Biochemist: The target is a two-component system response regulator, and the starting design is a 73-residue minibinder.

The target sequence: MNAKHSLVSVIDDDESVRESLPDLLRAFGHGVETFASAEDFLLSKSIDTSDCLILDIGMPGMTGPELQRELKHRGKRTPIVFITALKDDAVRLQLIAHGAVDCLFKPFSAAALQHALDAALRSP

The starting design: SLEEKIKEDARRVLDQEDLNPEDYRIEKIEEKSGKVYVVLVSRKSGEKLRITFHLPRRGGRVPLWRDSPVRVQ

Computed backbone of the complex, before any changes:
Amino acid sequence: MNAKHSLVSVIDDDESVRESLPDLLRAFGHGVETFASAEDFLLSKSIDTSDCLILDIGMPGMTGPELQRELKHRGKRTPIVFITALKDDAVRLQLIAHGAVDCLFKPFSAAALQHALDAALRSP
Amino acid sequence: SLEEKIKEDARRVLDQEDLNPEDYRIEKIEEKSGKVYVVLVSRKSGEKLRITFHLPRRGGRVPLWRDSPVRVQ
Repeated sequence: MNAKHSLVSVIDDDESVRESLPDLLRAFGHGVETFASAEDFLLSKSIDTSDCLILDIGMPGMTGPELQRELKHRGKRTPIVFITALKDDAVRLQLIAHGAVDCLFKPFSAAALQHALDAALRSP
Repeated sequence: SLEEKIKEDARRVLDQEDLNPEDYRIEKIEEKSGKVYVVLVSRKSGEKLRITFHLPRRGGRVPLWRDSPVRVQ
């Protein structure tokens, strides 16, 4: 089994998320790019090159769920792991029903994130 | 305050681990090297757990992620 270098894109308007997650994701062995908005992600090359998205739910402008819908509309099948500060199981179930791999509640464990990423990067 | 936010986050972590937060008391909160260590003691068993929270570097005082709780002495 060959090792695979995956690119994970982090989309979150919170600078502390964009500052904190890259070191953790790189420790897991992934390449990382960060975006402060869904709009910036949509205009980037990463829309076509990302192997997984970590996507905050509550962003100004286009929200995480709105980005999920837009990517689906564009035919993009990139796996999505949502993150959120608010524990709301109904929202979590809705996002999974719309195709998200998982939805993690902040503060999440490194193990929970790694498990979600392993699931997202497993070949369908 | 940071202490109040850490207490709230510790309760959230206990809930995430399917533990009743009312069964625990905080014995110690210690911040060092960009981390906050919280030691909790079970009121029922005396078992101690440590939760480690990781703080962002740019002055954010809300942890984004944490280690899994570990049993401690």

How does the design sit on the target?

Structural biologist: It has no reliable placement, so we can't yet say what any of its residues touches. All the structures and binding effects we discuss are inferred by computation, not observed.

Biochemist: The first round makes the mutation W65->M in a binder loop. What happens?

Structural biologist: The variant ranks about level with the start. A flexible thioether replaces the large indole ring, and the binder's position stays uncertain.

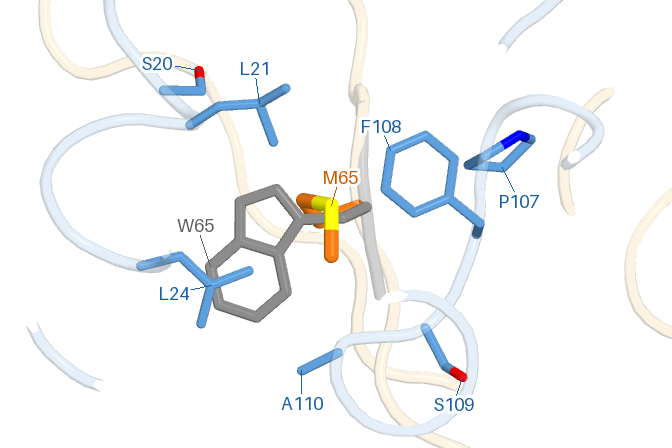
W65->M near target L24, F108 and A110, with the old side chain gray, the new one orange and target residues blue. Dashes in these pictures mark polar contacts in a single prediction; a bond that most other predictions lack is treated as absent in the text.

Biochemist: What about R12->K/V13->L/D15->A, all in the binder's first helix?

Structural biologist: Predicted affinity decreases. The helix loses a negative charge and gains a larger hydrophobic residue, but without a dependable pose I can't assign a cause.

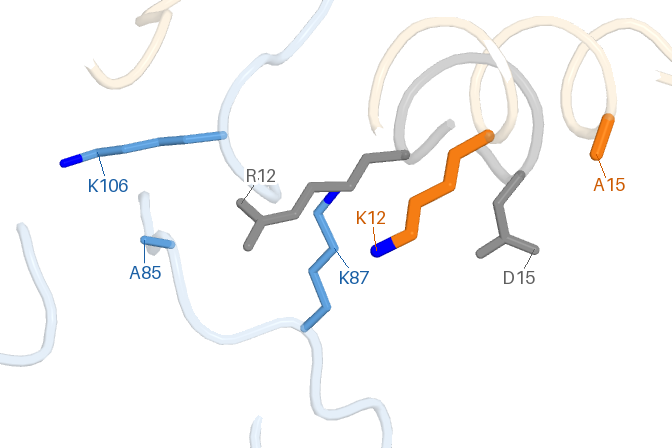
R12->K/D15->A with target A85, K87 and K106.

Biochemist: Round three pairs the helix with a loop: R12->L/P56->F.

Structural biologist: It scores below the start. Two sizeable hydrophobic side chains still leave the binder without a definite site.

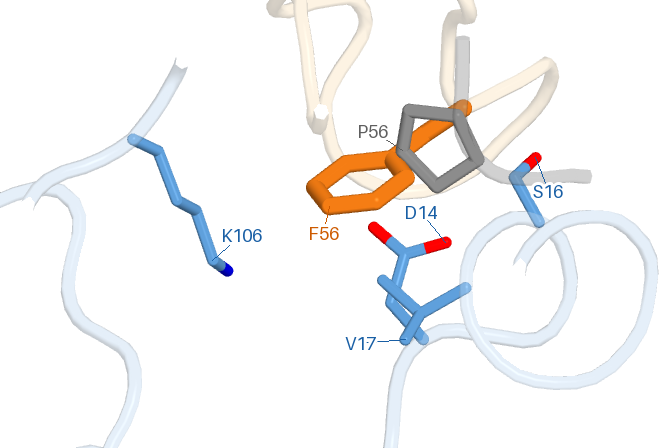
P56->F with target D14, S16, V17 and K106, the old binder overlaid on the new pose.

Biochemist: And the same positions as R12->W/P56->L?

Structural biologist: Computed binding hardly moves. The aromatic ring is now on the helix and the leucine in the loop, and the placement remains unresolved.

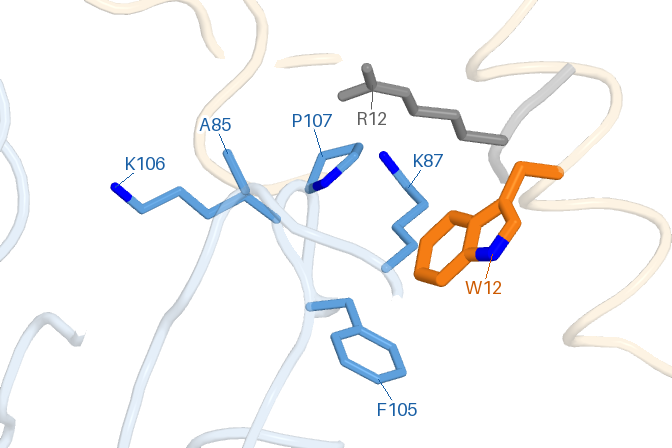
R12->W with target A85, K87 and F105 to P107.

Biochemist: Next is F53->A, in the binder's third strand.

Structural biologist: That ranks lower than the start. Removing a ring from a strand might loosen the binder's own fold, though this is only a guess.

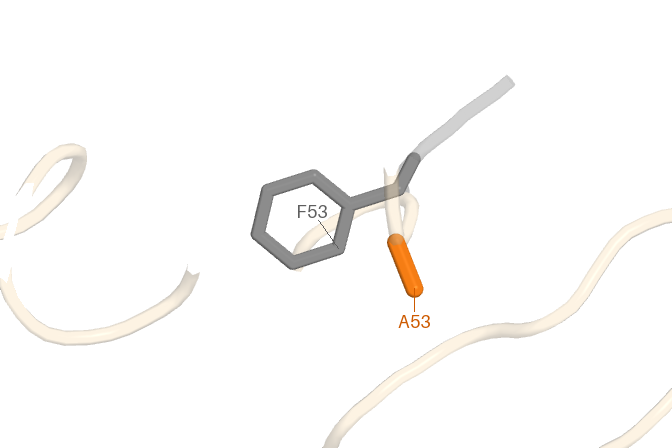
F53->A, the old binder overlaid on the new pose, with no target residue near enough to draw.

Biochemist: How does Q16->M/P56->K/R66->P fare?

Structural biologist: Its predicted affinity is lower. Removing one loop proline and adding another changes the shapes the backbone can adopt, but there are no trustworthy contacts to explain the drop.

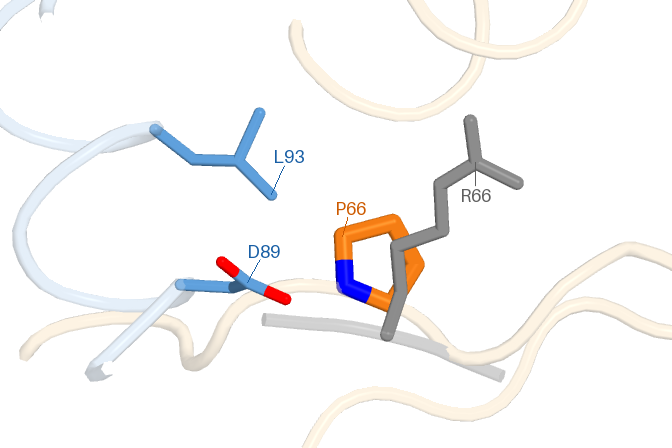
R66->P with target D89 and L93, the old binder overlaid on the new pose.

Biochemist: Round seven is D9->L/Q16->M/R66->K.

Structural biologist: It scores about the same as the start. The helix becomes more hydrophobic, position 66 stays positive, and no clear pose emerges.

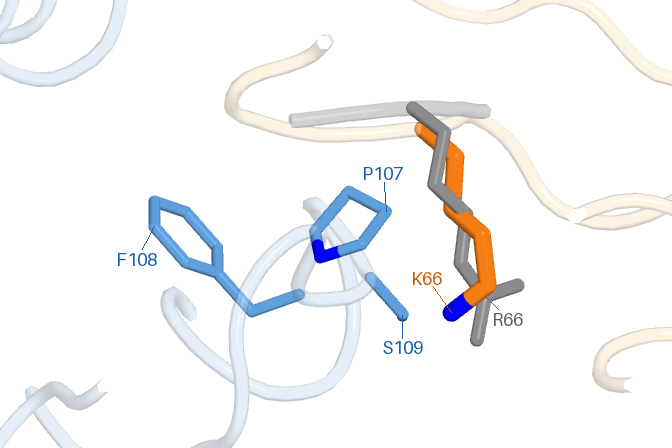
R66->K with target P107, F108 and S109.

Biochemist: What does R66->Y do on its own?

Structural biologist: It ranks far higher and becomes the best design so far. The binder now has a definite pose. Its Y66 lies against target P107, F108 and S109, and forms backbone-to-backbone hydrogen bonds with target F108 and A110.

Aromatic rings pack well against proline, so I infer that the tyrosine seats the loop where the two backbones can pair. Arginine and lysine have the same backbone groups but lack that ring, and proline also lacks the backbone NH.

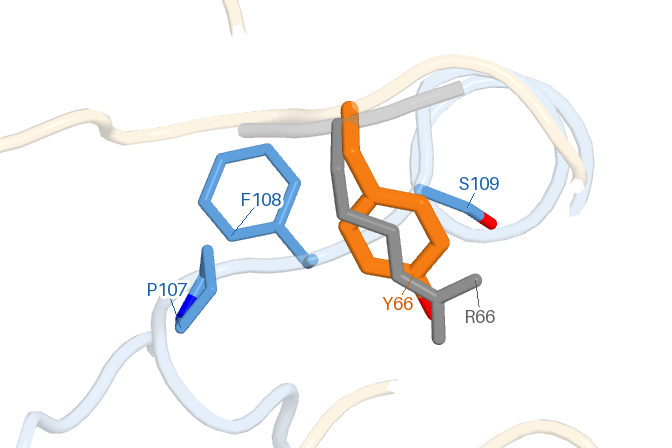
R66->Y with target P107, F108 and S109.

Biochemist: With Y66 carried forward, we come to R12->K/W65->F. What do the old residues touch?

Structural biologist: Binder R12 hydrogen-bonds to the backbone of target A85 and K106, while W65 rests on target L24, F108 and A110. With the mutations, predicted affinity increases, and both are kept.

K12 only grazes target K106 and P107, and F65 retains L24 and F108. The smaller ring may fit that hydrophobic patch more comfortably, but the contacts show no obvious gain, and either mutation could be responsible.

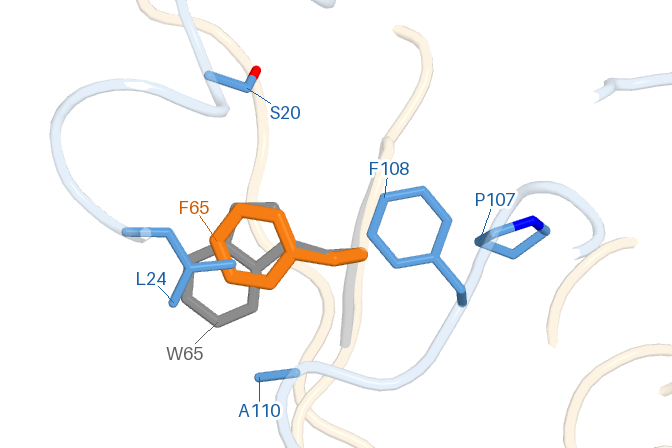
W65->F with target S20, L24, P107, F108 and A110.

Biochemist: Round ten brings Q16->N/R71->V.

Structural biologist: Q16, on the binder's helix, hydrogen-bonds to the backbone of target P107, and loop residue R71 has no lasting contact with the target. The pair scores below the best design so far. N16 keeps that hydrogen bond and V71 stays out of the interface, so the contacts don't account for the loss.

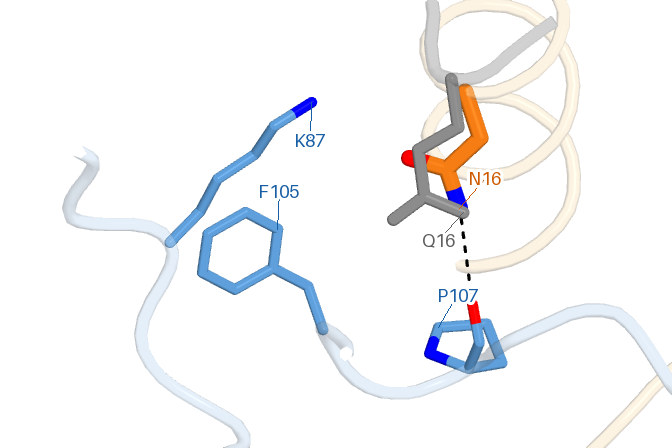
Q16->N with target K87, F105 and P107.

Biochemist: And V62->P?

Structural biologist: V62 sits in the binder's long loop without engaging the target consistently. Computed binding goes up, and P62 joins the best design so far.

The proline doesn't engage the target either, and binder R58 even stops packing against target E19. Proline restricts the backbone, so it may hold the loop nearer its bound shape, but the contacts themselves offer no explanation.

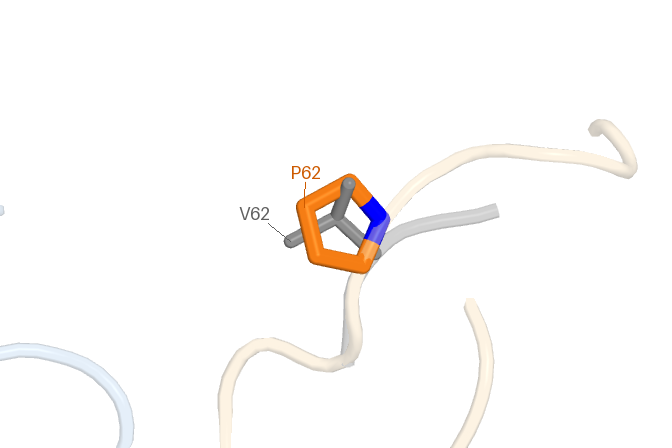
V62->P, with no target residue near enough to draw.

Biochemist: What about its neighbour, with R61->K?

Structural biologist: Binder R61 forms a salt bridge with target D14. Predicted affinity is essentially unchanged by the swap, so R61 stays. K61 loses the bridge and merely brushes target S16, which suggests that this charge pair contributes little, as is common for salt bridges exposed to water.

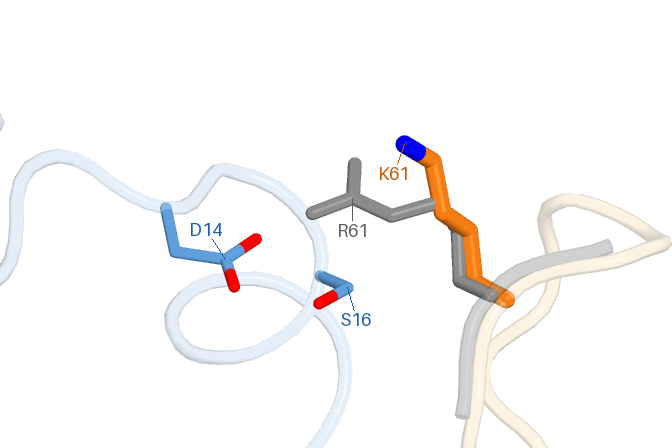
R61->K with target D14 and S16.

Biochemist: Round thirteen is D9->N/E17->R/P56->V.

Structural biologist: On the binder's helix, D9 lies against target P107 and E17 skims target S109. In the loop, P56 meets target S16. This variant ranks lower.

N9 and V56 keep those partners, R17 makes no stable contact, and binder K12 settles onto P107. Meanwhile, binder R57 loses its salt bridge with target D23. Removing the proline may let the adjacent arginine shift, although the three mutations can't be separated.

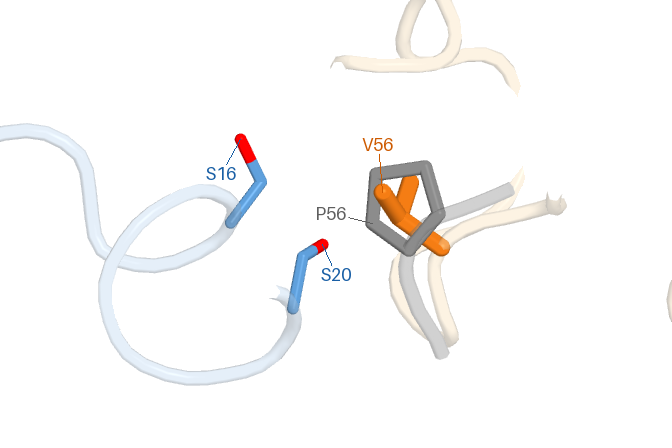
P56->V with target S16 and S20.

Biochemist: How about D9->M/P56->Y/R58->K?

Structural biologist: Binder D9 and P56 again start on target P107 and S16. R58 packs against target E15 and forms salt bridges with both E15 and E19. Here computed binding goes down sharply.

M9 still touches P107, Y56 reaches target S20 as well as S16, and K58 keeps only the bridge to E15. Binder L64 also loses its contact with S20. One reading is that the bulky tyrosine intrudes on the leucine's place against the target helix, but the other mutations may contribute.

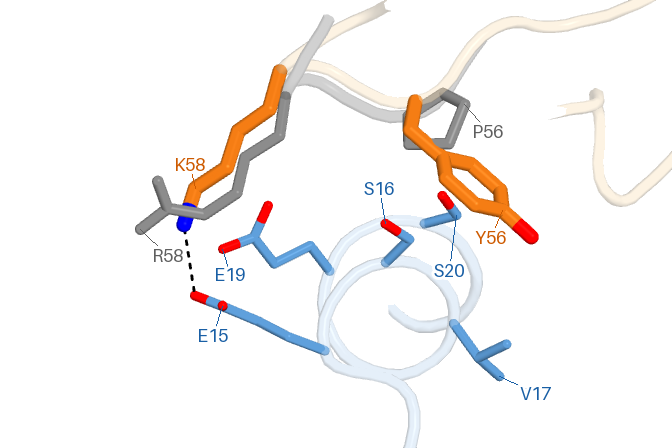
P56->Y/R58->K with target E15, S16, V17, E19 and S20.

Biochemist: Then comes D9->I/L64->V.

Structural biologist: Binder D9 contacts target P107. L64 nestles among target V17, S20, L21, K106 and F108, and its backbone hydrogen-bonds to that of F108. The variant ranks about even with the best design so far and isn't adopted.

I9 stays on P107. The shorter V64 gives up L21 and K106 and picks up target S16, while keeping V17, S20, F108 and the backbone bond. Binder R61 adds a hydrogen bond to S16. The gains may offset the losses, with valine preserving the site's hydrophobic character.

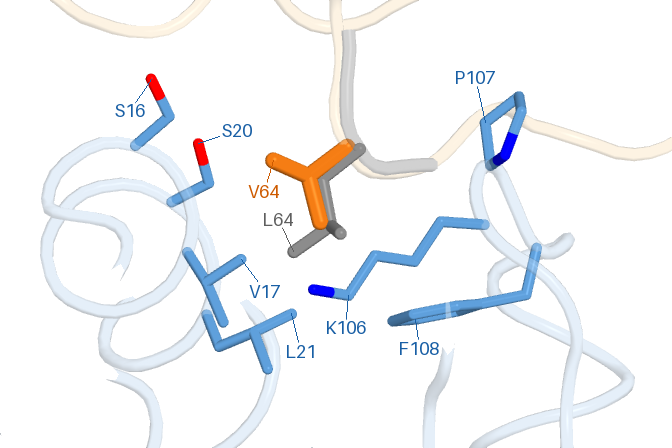
L64->V with target S16, V17, S20, L21 and K106 to F108.

Biochemist: Round sixteen combines V13->A/Q16->N/R58->K.

Structural biologist: Beforehand, binder V13 lightly touches target P107, Q16 bonds to the P107 backbone, and R58 pairs with target E15 and E19. Predicted affinity is higher, and all three mutations are carried forward.

N16 now hydrogen-bonds to the backbone of both F105 and P107 on the target. A13 has no persistent contact, binder K12 packs against P107 as D9 leaves it, and K58 bridges only to E15. Perhaps the smaller residues at 13 and 16 together let the helix fit the target backbone better. Both N16 and K58 also appear in lower-ranking variants, so the combination seems to matter.

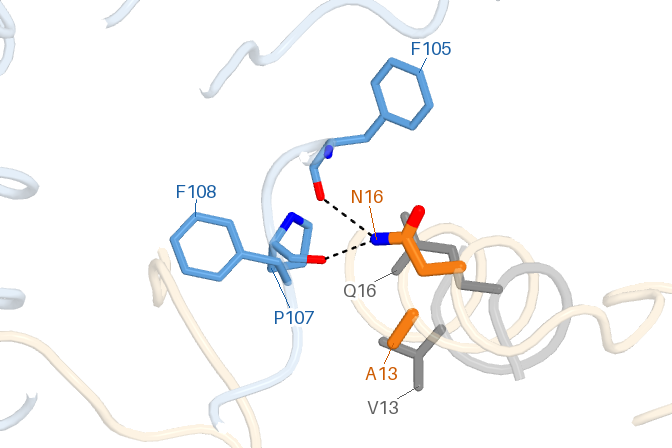
Q16->N/V13->A with target F105, P107 and F108.

Biochemist: What happens with L64->K/Y66->E?

Structural biologist: Binder L64 occupies the patch around target V17, L21 and F108, while Y66 covers target P107 to S109, and both pair with the target backbone. The variant scores far below the best design so far, and it no longer has a reliable pose.

Burying charged groups on a largely nonpolar surface is costly because they must shed water. That probably undoes the packing and the backbone pairing together, though I can't divide the effect between the two mutations.

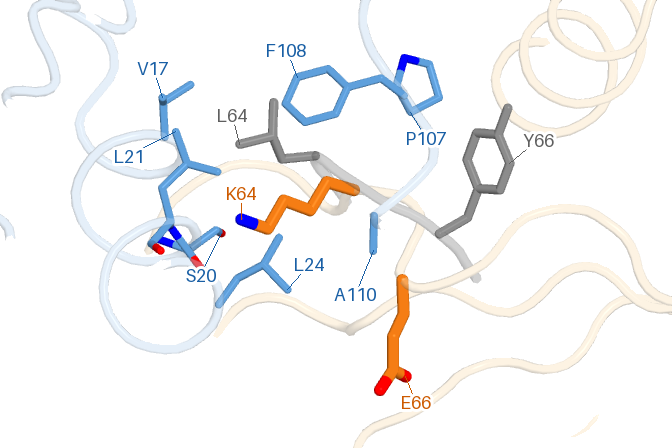
L64->K/Y66->E overlaid on the earlier design's pose, with target V17, L21, P107 and F108 among the residues drawn.

Biochemist: And Y66->F, which removes just the hydroxyl?

Structural biologist: The tyrosine lies along target P107, F108 and S109, with backbone bonds to F108 and A110. Predicted affinity decreases with phenylalanine, so Y66 stays.

F66 makes all the same contacts, which leaves the difference unexplained. The hydroxyl may suit a ring edge that faces water or the polar S109, but no specific hydrogen bond from it is evident.

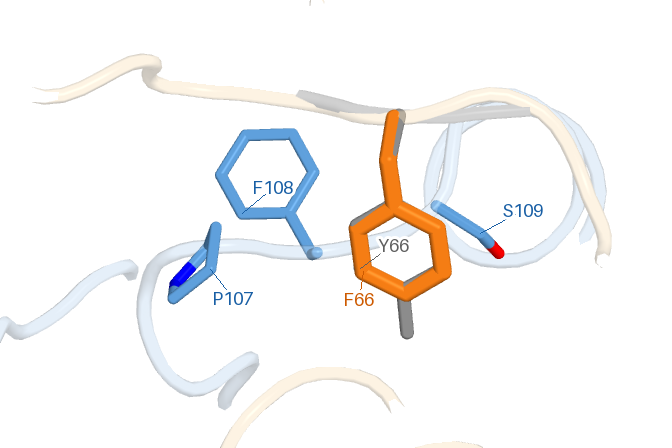
Y66->F with target P107, F108 and S109.

Biochemist: Which design is best overall?

Structural biologist: The one from round sixteen. It carries R12->K/V13->A/Q16->N/R58->K/V62->P/W65->F/R66->Y, ranks far higher than the start, and has a confidently predicted interface.

Its sequence: SLEEKIKEDARKALDNEDLNPEDYRIEKIEEKSGKVYVVLVSRKSGEKLRITFHLPRKGGRPPLFYDSPVRVQ

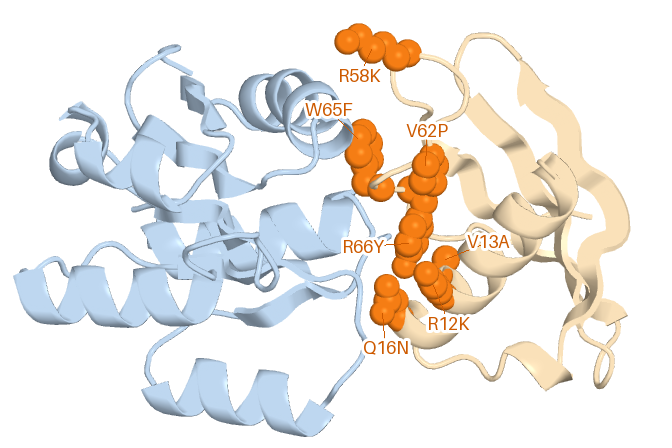
The whole final complex, with the target pale blue, the binder pale orange and side chains that differ from the start as orange spheres.

Biochemist: So what does this target want from a binder?

Structural biologist: The predictions favor a loop that pairs its backbone with target F108 and A110 and covers the surrounding hydrophobic surface. Binder positions 64 to 66 do that work. Position 64 suits an aliphatic residue facing target V17, L21 and F108, with leucine retained and valine tolerated in one combination. Position 65 suits an aromatic ring against target L24 and F108. Position 66 favors tyrosine along target P107 to S109, even over phenylalanine.

Around that core, the favored design is mostly polar. Binder N16 bonds to the backbone of target F105 and P107, with a small alanine nearby at 13 and K12 resting on P107. Binder D15 and K58 form salt bridges with target K87 and E15, respectively, and P56 and R61 lie against target S16. Proline at 62 raises predicted affinity without any steady contact of its own.

The predictions argue most clearly against putting charges at 64 and 66 together. They also suggest caution about replacing P56, since no variant doing so ranks higher, although each of those carries other mutations too.